# A nanobody against a MafI family immunity protein

The nanobody covers a mostly helical surface of a MafI family immunity protein from Bifidobacterium, where acidic side chains lie among tyrosines and small residues.

Target sequence: MTLEELTTLAKRCLEVVKNVDEDIEDYVSDDLTAGEPEYAIASMLDVAYSHPELYARFPDEVYELAKDSDYPVIHRYLDLLEKNRAR

Starting binder: EVQLVESGGGLVQPGGSLRLSCAASGFTFNLRTMGWFRQAPGQEREFVALINLRSGRTDYSDSAKGRFTISRDNAKNTVYLQMNSLKPEDTGVYFCAASETSFLNKYAEMMAYWGQGTQVTVSS

This is the structural model for those sequences.
Amino acid sequence: MTLEELTTLAKRCLEVVKNVDEDIEDYVSDDLTAGEPEYAIASMLDVAYSHPELYARFPDEVYELAKDSDYPVIHRYLDLLEKNRAR
Amino acid sequence: EVQLVESGGGLVQPGGSLRLSCAASGFTFNLRTMGWFRQAPGQEREFVALINLRSGRTDYSDSAKGRFTISRDNAKNTVYLQMNSLKPEDTGVYFCAASETSFLNKYAEMMAYWGQGTQVTVSS
């Protein structure tokens, strides 16, 4: 995925987690401004650790990135995504 | 590969102070968060303090607030924990931890890297 596509995906993920943590928007904004949308996505997957029902609400593209070894920081959440999606 | 090495632990009397250091080495490019957890005998590892290495945002456990200060020196890949007004209940092994995510996640199982720990004993 391009940087622009990853940034758009990160903004979509924010709708999943923004109401469960007061600070996640600031962390995501810092990462996106630094050109690091992969780390922004990983941080939102991290927030969902204490709210595991949210993993099923992440866009399917996040699950596809987690299966892709080219995105190691997202890949580490693959087991959590698989375990907590309703499938 | 990342390695974390703690130092600065020791024996102090109640009311005393200690400063812990944690130096990160190896491939540190992906690190975003570092901090401290502690473990008393017979207990689970508990969150003490975390810092975001990019923004400098910090978070503290309720027991640490007002007494402990976490800080960073990014040029040295090192974080510090200044512990003041130490109490016997602060006794335990203090572990440095690091994560590759920017969010200050307080769960030990979400940390990617751990040091070997440094003993802190607060006793008269």

Every structure and outcome here is computed, with nothing measured in a lab. Residues are numbered sequentially along each chain, not by an antibody scheme. Each step modifies the running best, and its substitutions carry forward only where stated.

## CDR3 and its neighboring loops

Problem 1. Is M111→R in CDR3 predicted to weaken or strengthen the association?

Solution. To weaken it greatly. Methionine only grazes target R76, and with arginine the binder cannot be placed reliably. Repulsion between the two positive charges is a possible cause.

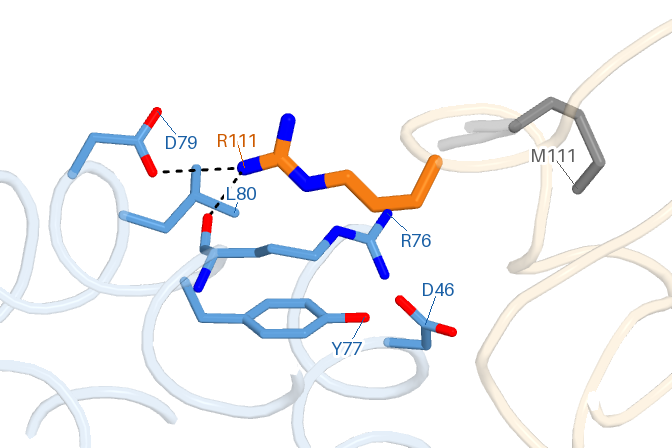
M111→R near target R76 and Y77, with the old side chain gray, the new one orange and target residues blue. Here and below, any dashes link polar atoms that lie close in one sampled model; the text counts only contacts that most of the models share.

Problem 2. Good or bad for binding: E100→Q with M110→F, both in CDR3?

Solution. Bad, by prediction. Position 100 stays marginal, while phenylalanine keeps methionine's contacts and adds target L80. Binder N105, however, loses its hydrogen bond to the target D46 backbone. Neither substitution can be blamed alone.

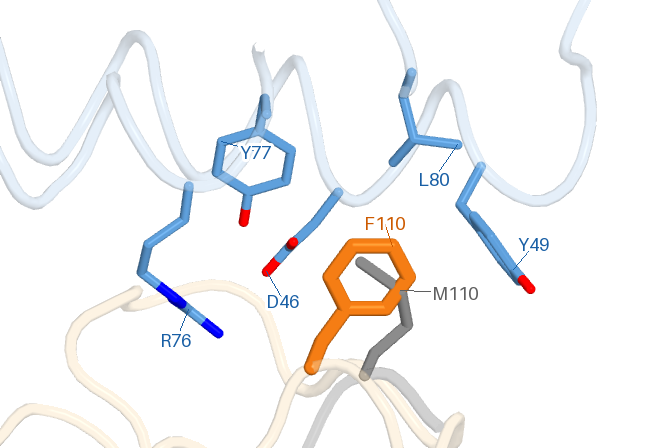
M110→F with target Y49, R76, Y77 and L80.

Problem 3. What is the expected effect of T101→R in CDR3?

Solution. It is expected to diminish binding sharply. Threonine fits against target A42, D46 and Y77 and hydrogen-bonds to D46. Arginine yields no dependable complex, perhaps because it is too long for this spot despite the nearby acid.

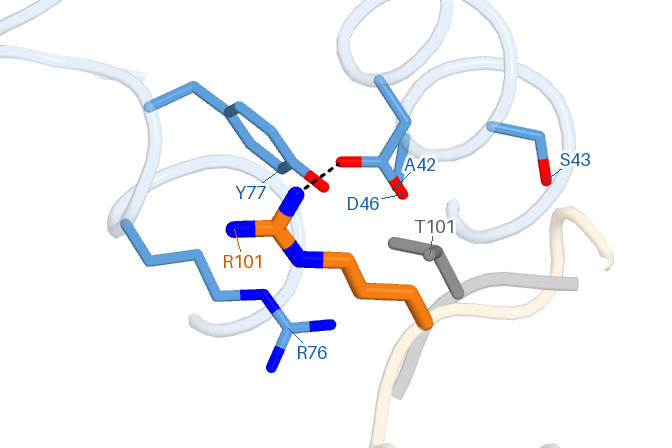
T101→R with target A42, D46 and Y77.

Problem 4. Does N52→I in CDR2 with Y107→R in CDR3 weaken or strengthen the association?

Solution. It weakens the predicted association greatly. Isoleucine settles against target Y27, and arginine retains target Y49 while trading packing for a hydrogen bond at S50. Binder F103 loses its backbone bond to target S43, which may contribute, but the substitutions' effects are inseparable.

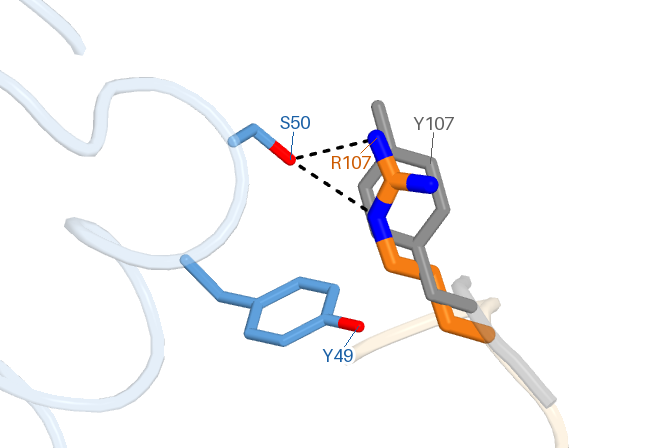
Y107→R with target Y49 and S50.

Problem 5. Good or bad for binding: N30→S in CDR1?

Solution. Neither, as computed. The shorter serine gives up asparagine's hydrogen bond to target Y39, which suggests that this bond adds little.

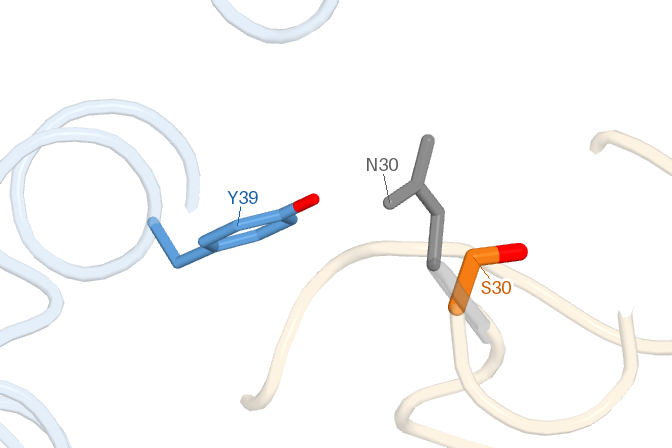
N30→S with target Y39.

Problem 6. What is the expected effect of S102→Y in CDR3?

Solution. It is expected to diminish binding. Tyrosine lies against target Y27 and D31, but serine's hydrogen bond to D31 disappears, as do the backbone bonds from binder positions 102 and 103 to target S43. The ring probably displaces the loop.

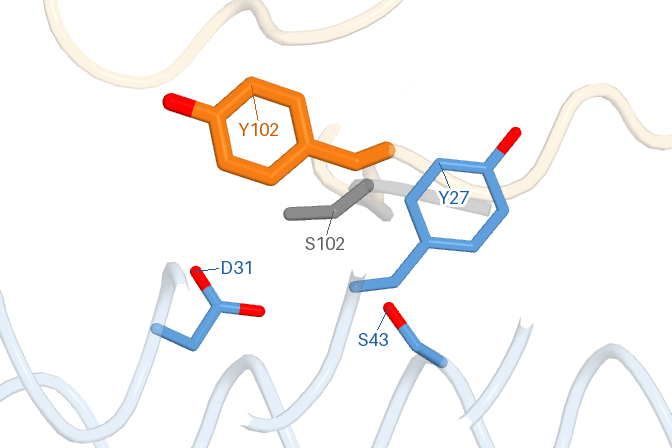
S102→Y with target Y27, D31 and S43.

Problem 7. Does Y107→H with A112→P, both in CDR3, weaken or strengthen the association?

Solution. It strengthens the modelled association, and both carry forward. Histidine stays against target Y49 and hydrogen-bonds to S50. Proline rests on target R76, which alanine only brushed, and may stiffen the loop. Binder T101's contacts also rearrange, and neither substitution earns sole credit.

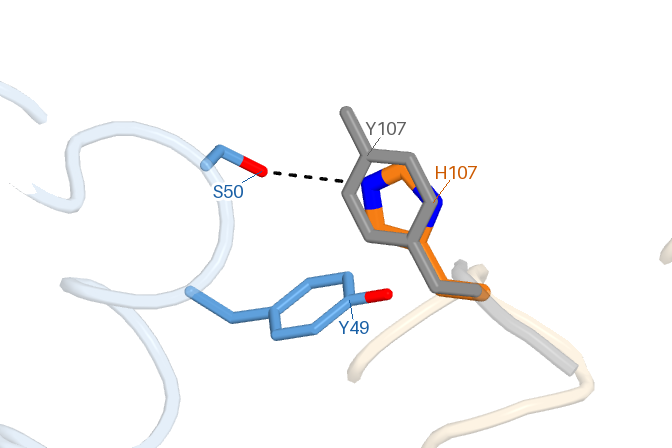
Y107→H with target Y49 and S50.

Problem 8. Good or bad for binding: F103→Y in CDR3?

Solution. Good, by prediction, and it joins the running best. The ring keeps its contacts with target D21, Y27, S43, D46 and V47. The added hydroxyl hydrogen-bonds to D21, the likely source of the gain.

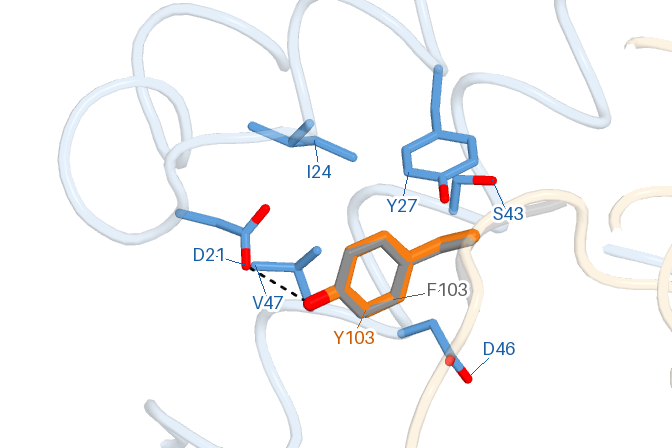
F103→Y with target D21, Y27, D46 and V47.

## CDR1 and the far end of CDR3

Problem 9. What is the expected effect of R32→I in CDR1?

Solution. It is expected to diminish binding sharply. Arginine forms a salt bridge with target E36, and both leans on and hydrogen-bonds to Y39. Isoleucine hardly reaches either, so length and charge appear to matter.

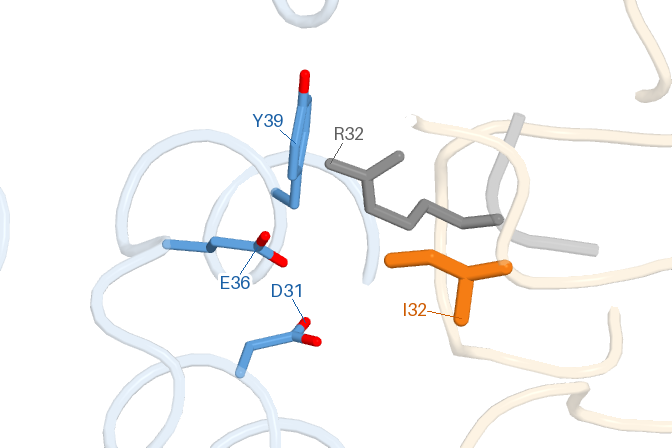
R32→I with target D31, E36 and Y39.

Problem 10. Does N30→S weaken or strengthen the association in the current running best?

Solution. It is predicted to do neither. Serine only skims target Y39, and asparagine's hydrogen bond again seems dispensable.

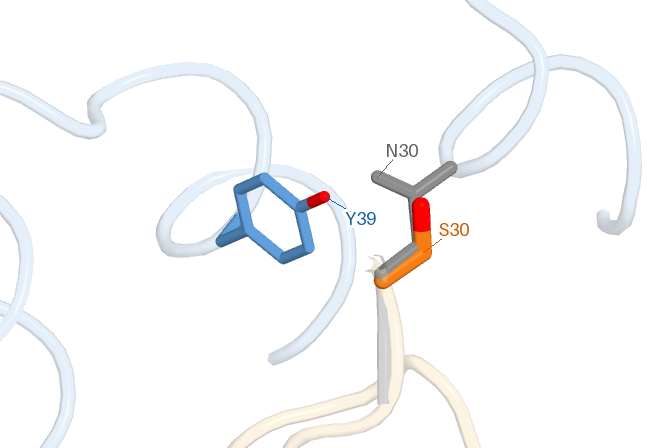
N30→S beside target Y39.

Problem 11. Good or bad for binding: M110→I in CDR3?

Solution. Neither, as modelled. Isoleucine keeps target Y49 and gains D46, while losing Y77 and the backbone bond to R76. New contacts, including binder T101's hydrogen bond to target D46, may offset the losses.

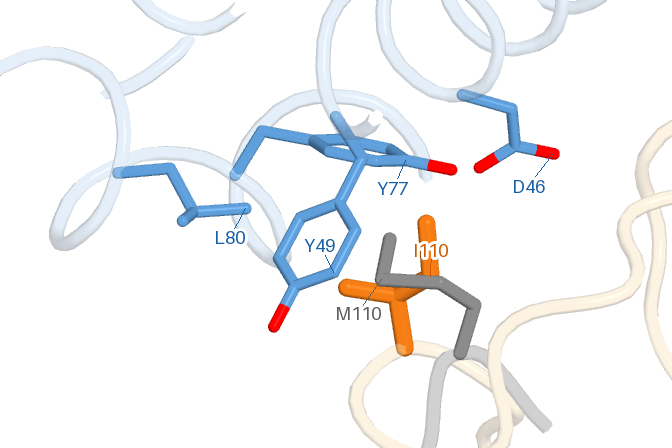
M110→I with target D46, Y49 and Y77.

Problem 12. What is the expected effect of R32→M in CDR1?

Solution. It is expected to diminish binding. Methionine is long but neutral, and makes no lasting contact where arginine held target E36 and Y39. Length alone seems insufficient.

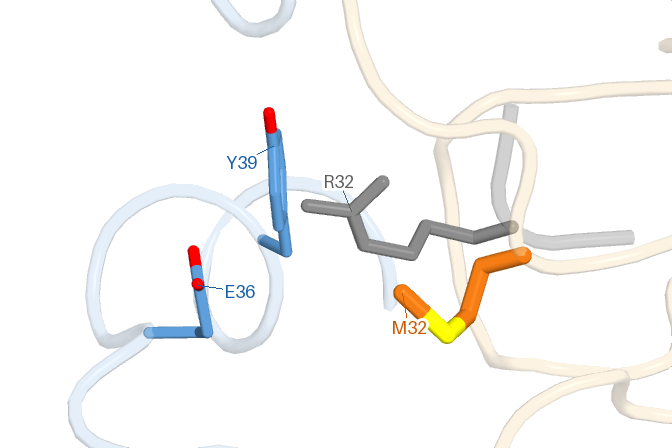
R32→M with target E36 and Y39.

## CDR2 and the middle of CDR3

Problem 13. Does S55→R in CDR2 weaken or strengthen the association?

Solution. It strengthens the predicted association and is kept. Serine scarcely meets target D30, whereas arginine lies along D26, Y27 and D30 and forms salt bridges with both aspartates. Binder R32 also gains a bridge to target D31. A long, positive side chain appears well matched to this acidic helix.

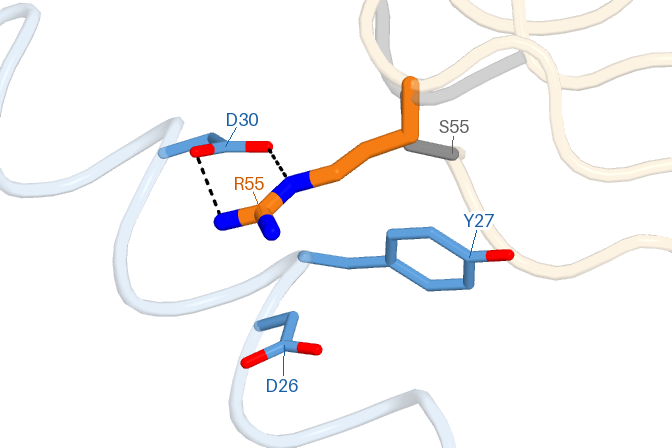
S55→R with target D26, Y27 and D30, the old binder overlaid on the new pose.

Problem 14. Good or bad for binding: N105→Y in CDR3?

Solution. Very bad, by prediction. Asparagine hydrogen-bonds to both the backbone and side chain of target D46. Tyrosine touches target D46 and Y49 and bonds to S50 instead, apparently a poor exchange for the compact amide's grip.

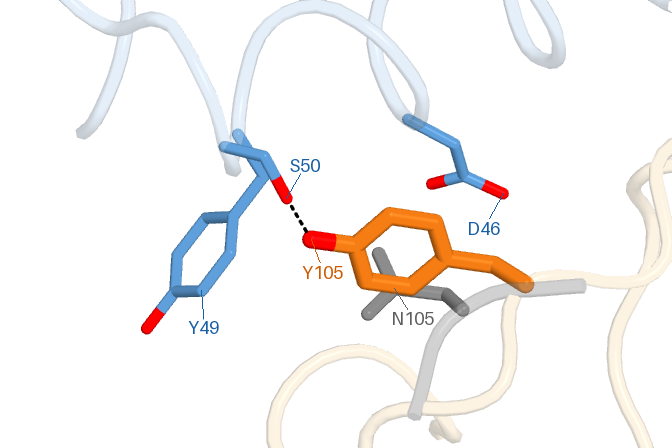
N105→Y with target D46, Y49 and S50.

Problem 15. What is the expected effect of T101→H with S102→Y, both in CDR3?

Solution. They are expected to diminish binding greatly. Histidine preserves the hydrogen bond to target D46, but position 102 again loses its backbone bond to target S43, and binder R55 loses its bridge to target D26. Crowding is plausible, though histidine's share is unknown.

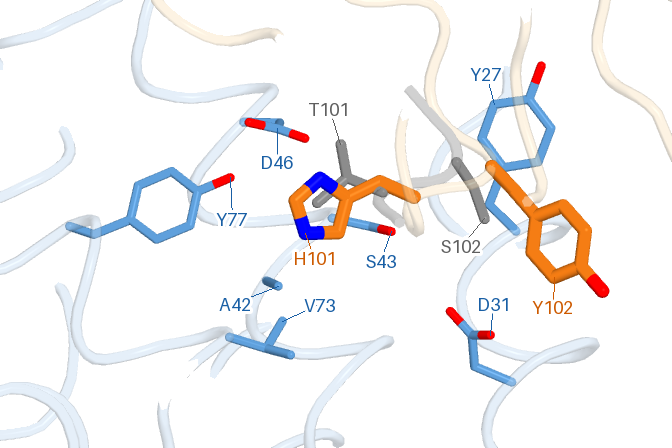
T101→H and S102→Y with target Y27, D31, S43 and D46.

Problem 16. Does R55→H in CDR2 weaken or strengthen the association?

Solution. It weakens the computed association. Histidine touches target D30 and hydrogen-bonds to D31, but the salt bridges to D26 and D30 vanish. Being shorter and mostly neutral, it probably cannot engage both acids.

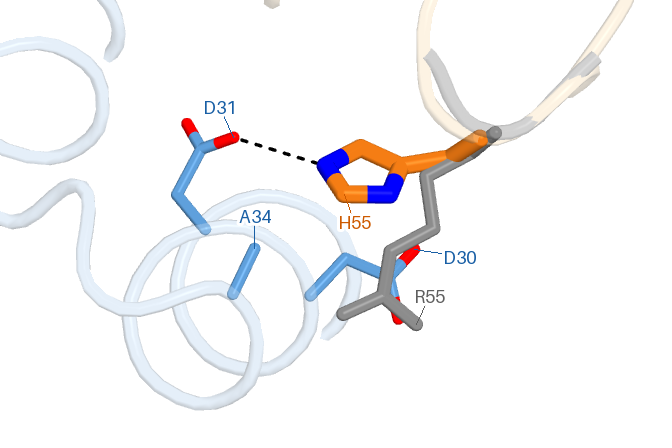
R55→H with target D30, D31 and A34, the old binder overlaid on the new pose.

Problem 17. Good or bad for binding: R54→Q in CDR2?

Solution. Very bad, as modelled. Arginine pairs with target D31 and E36, while neutral glutamine finds no stable partner. Little else changes, which points to the lost salt bridges.

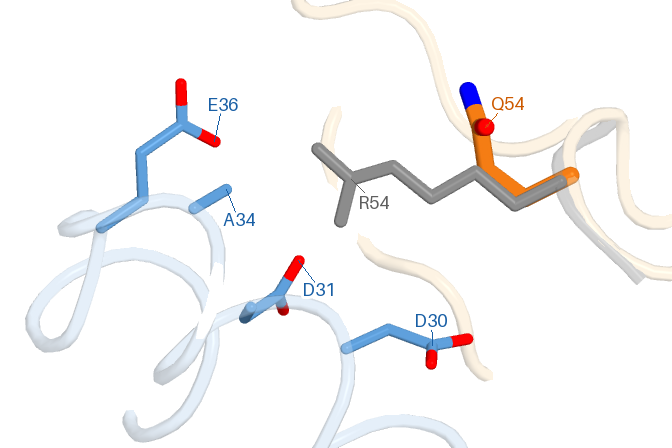
R54→Q with target D31, A34 and E36.

Problem 18. What is the expected effect of E109→L in CDR3?

Solution. It is expected to have essentially no effect. Glutamate rests on target Y49 and hydrogen-bonds to it, whereas leucine makes only glancing contact. That interaction may be minor, or offset by binder M110 reaching target L80.

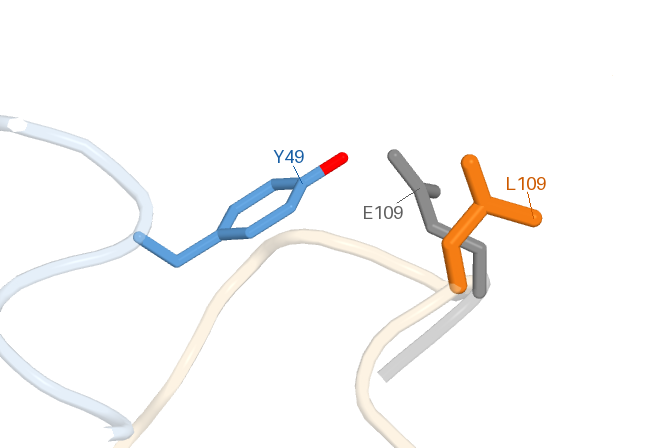
E109→L with target Y49.

## The whole interface

The best design carries S55→R, F103→Y, Y107→H and A112→P. It is predicted to bind far better than the start, with a confidently modelled interface.

Final binder: EVQLVESGGGLVQPGGSLRLSCAASGFTFNLRTMGWFRQAPGQEREFVALINLRRGRTDYSDSAKGRFTISRDNAKNTVYLQMNSLKPEDTGVYFCAASETSYLNKHAEMMPYWGQGTQVTVSS

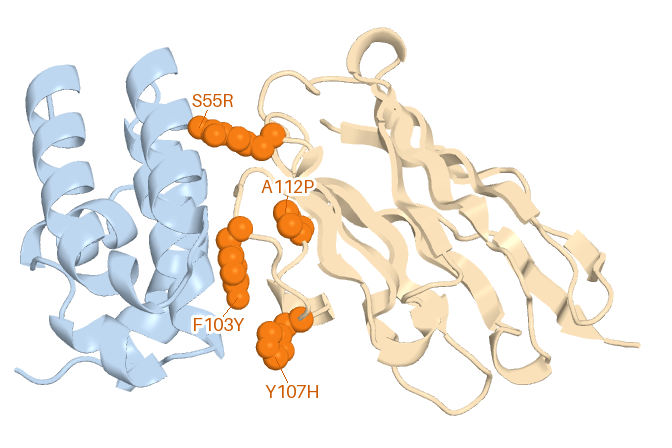
The final complex, with the target pale blue, the binder pale orange and side chains that differ from the start as orange spheres.

The predictions favor arginines at binder positions 32, 54 and 55, facing target D26, D30, D31 and E36. Binder R57 extends this pattern to target D23, though it is never varied.

In CDR3, they favor small polar residues at 101 and 102 and asparagine at 105, holding target S43 and D46. Tyrosine is preferred at 103, although its hydrogen bond to target D21 is absent from the final model. Binder H107 and P112 are favored as a pair, against target Y49, S50 and R76. Binder positions 30, 109 and 110 tolerate serine, leucine and isoleucine, respectively.

The predictions argue against replacing binder R32, R54 or R55, putting bulky side chains at 101, 102 or 105, and placing arginine at 111, beside target R76. Even on this acidic surface, positive charge seems to help only where it has room and a carboxylate within reach.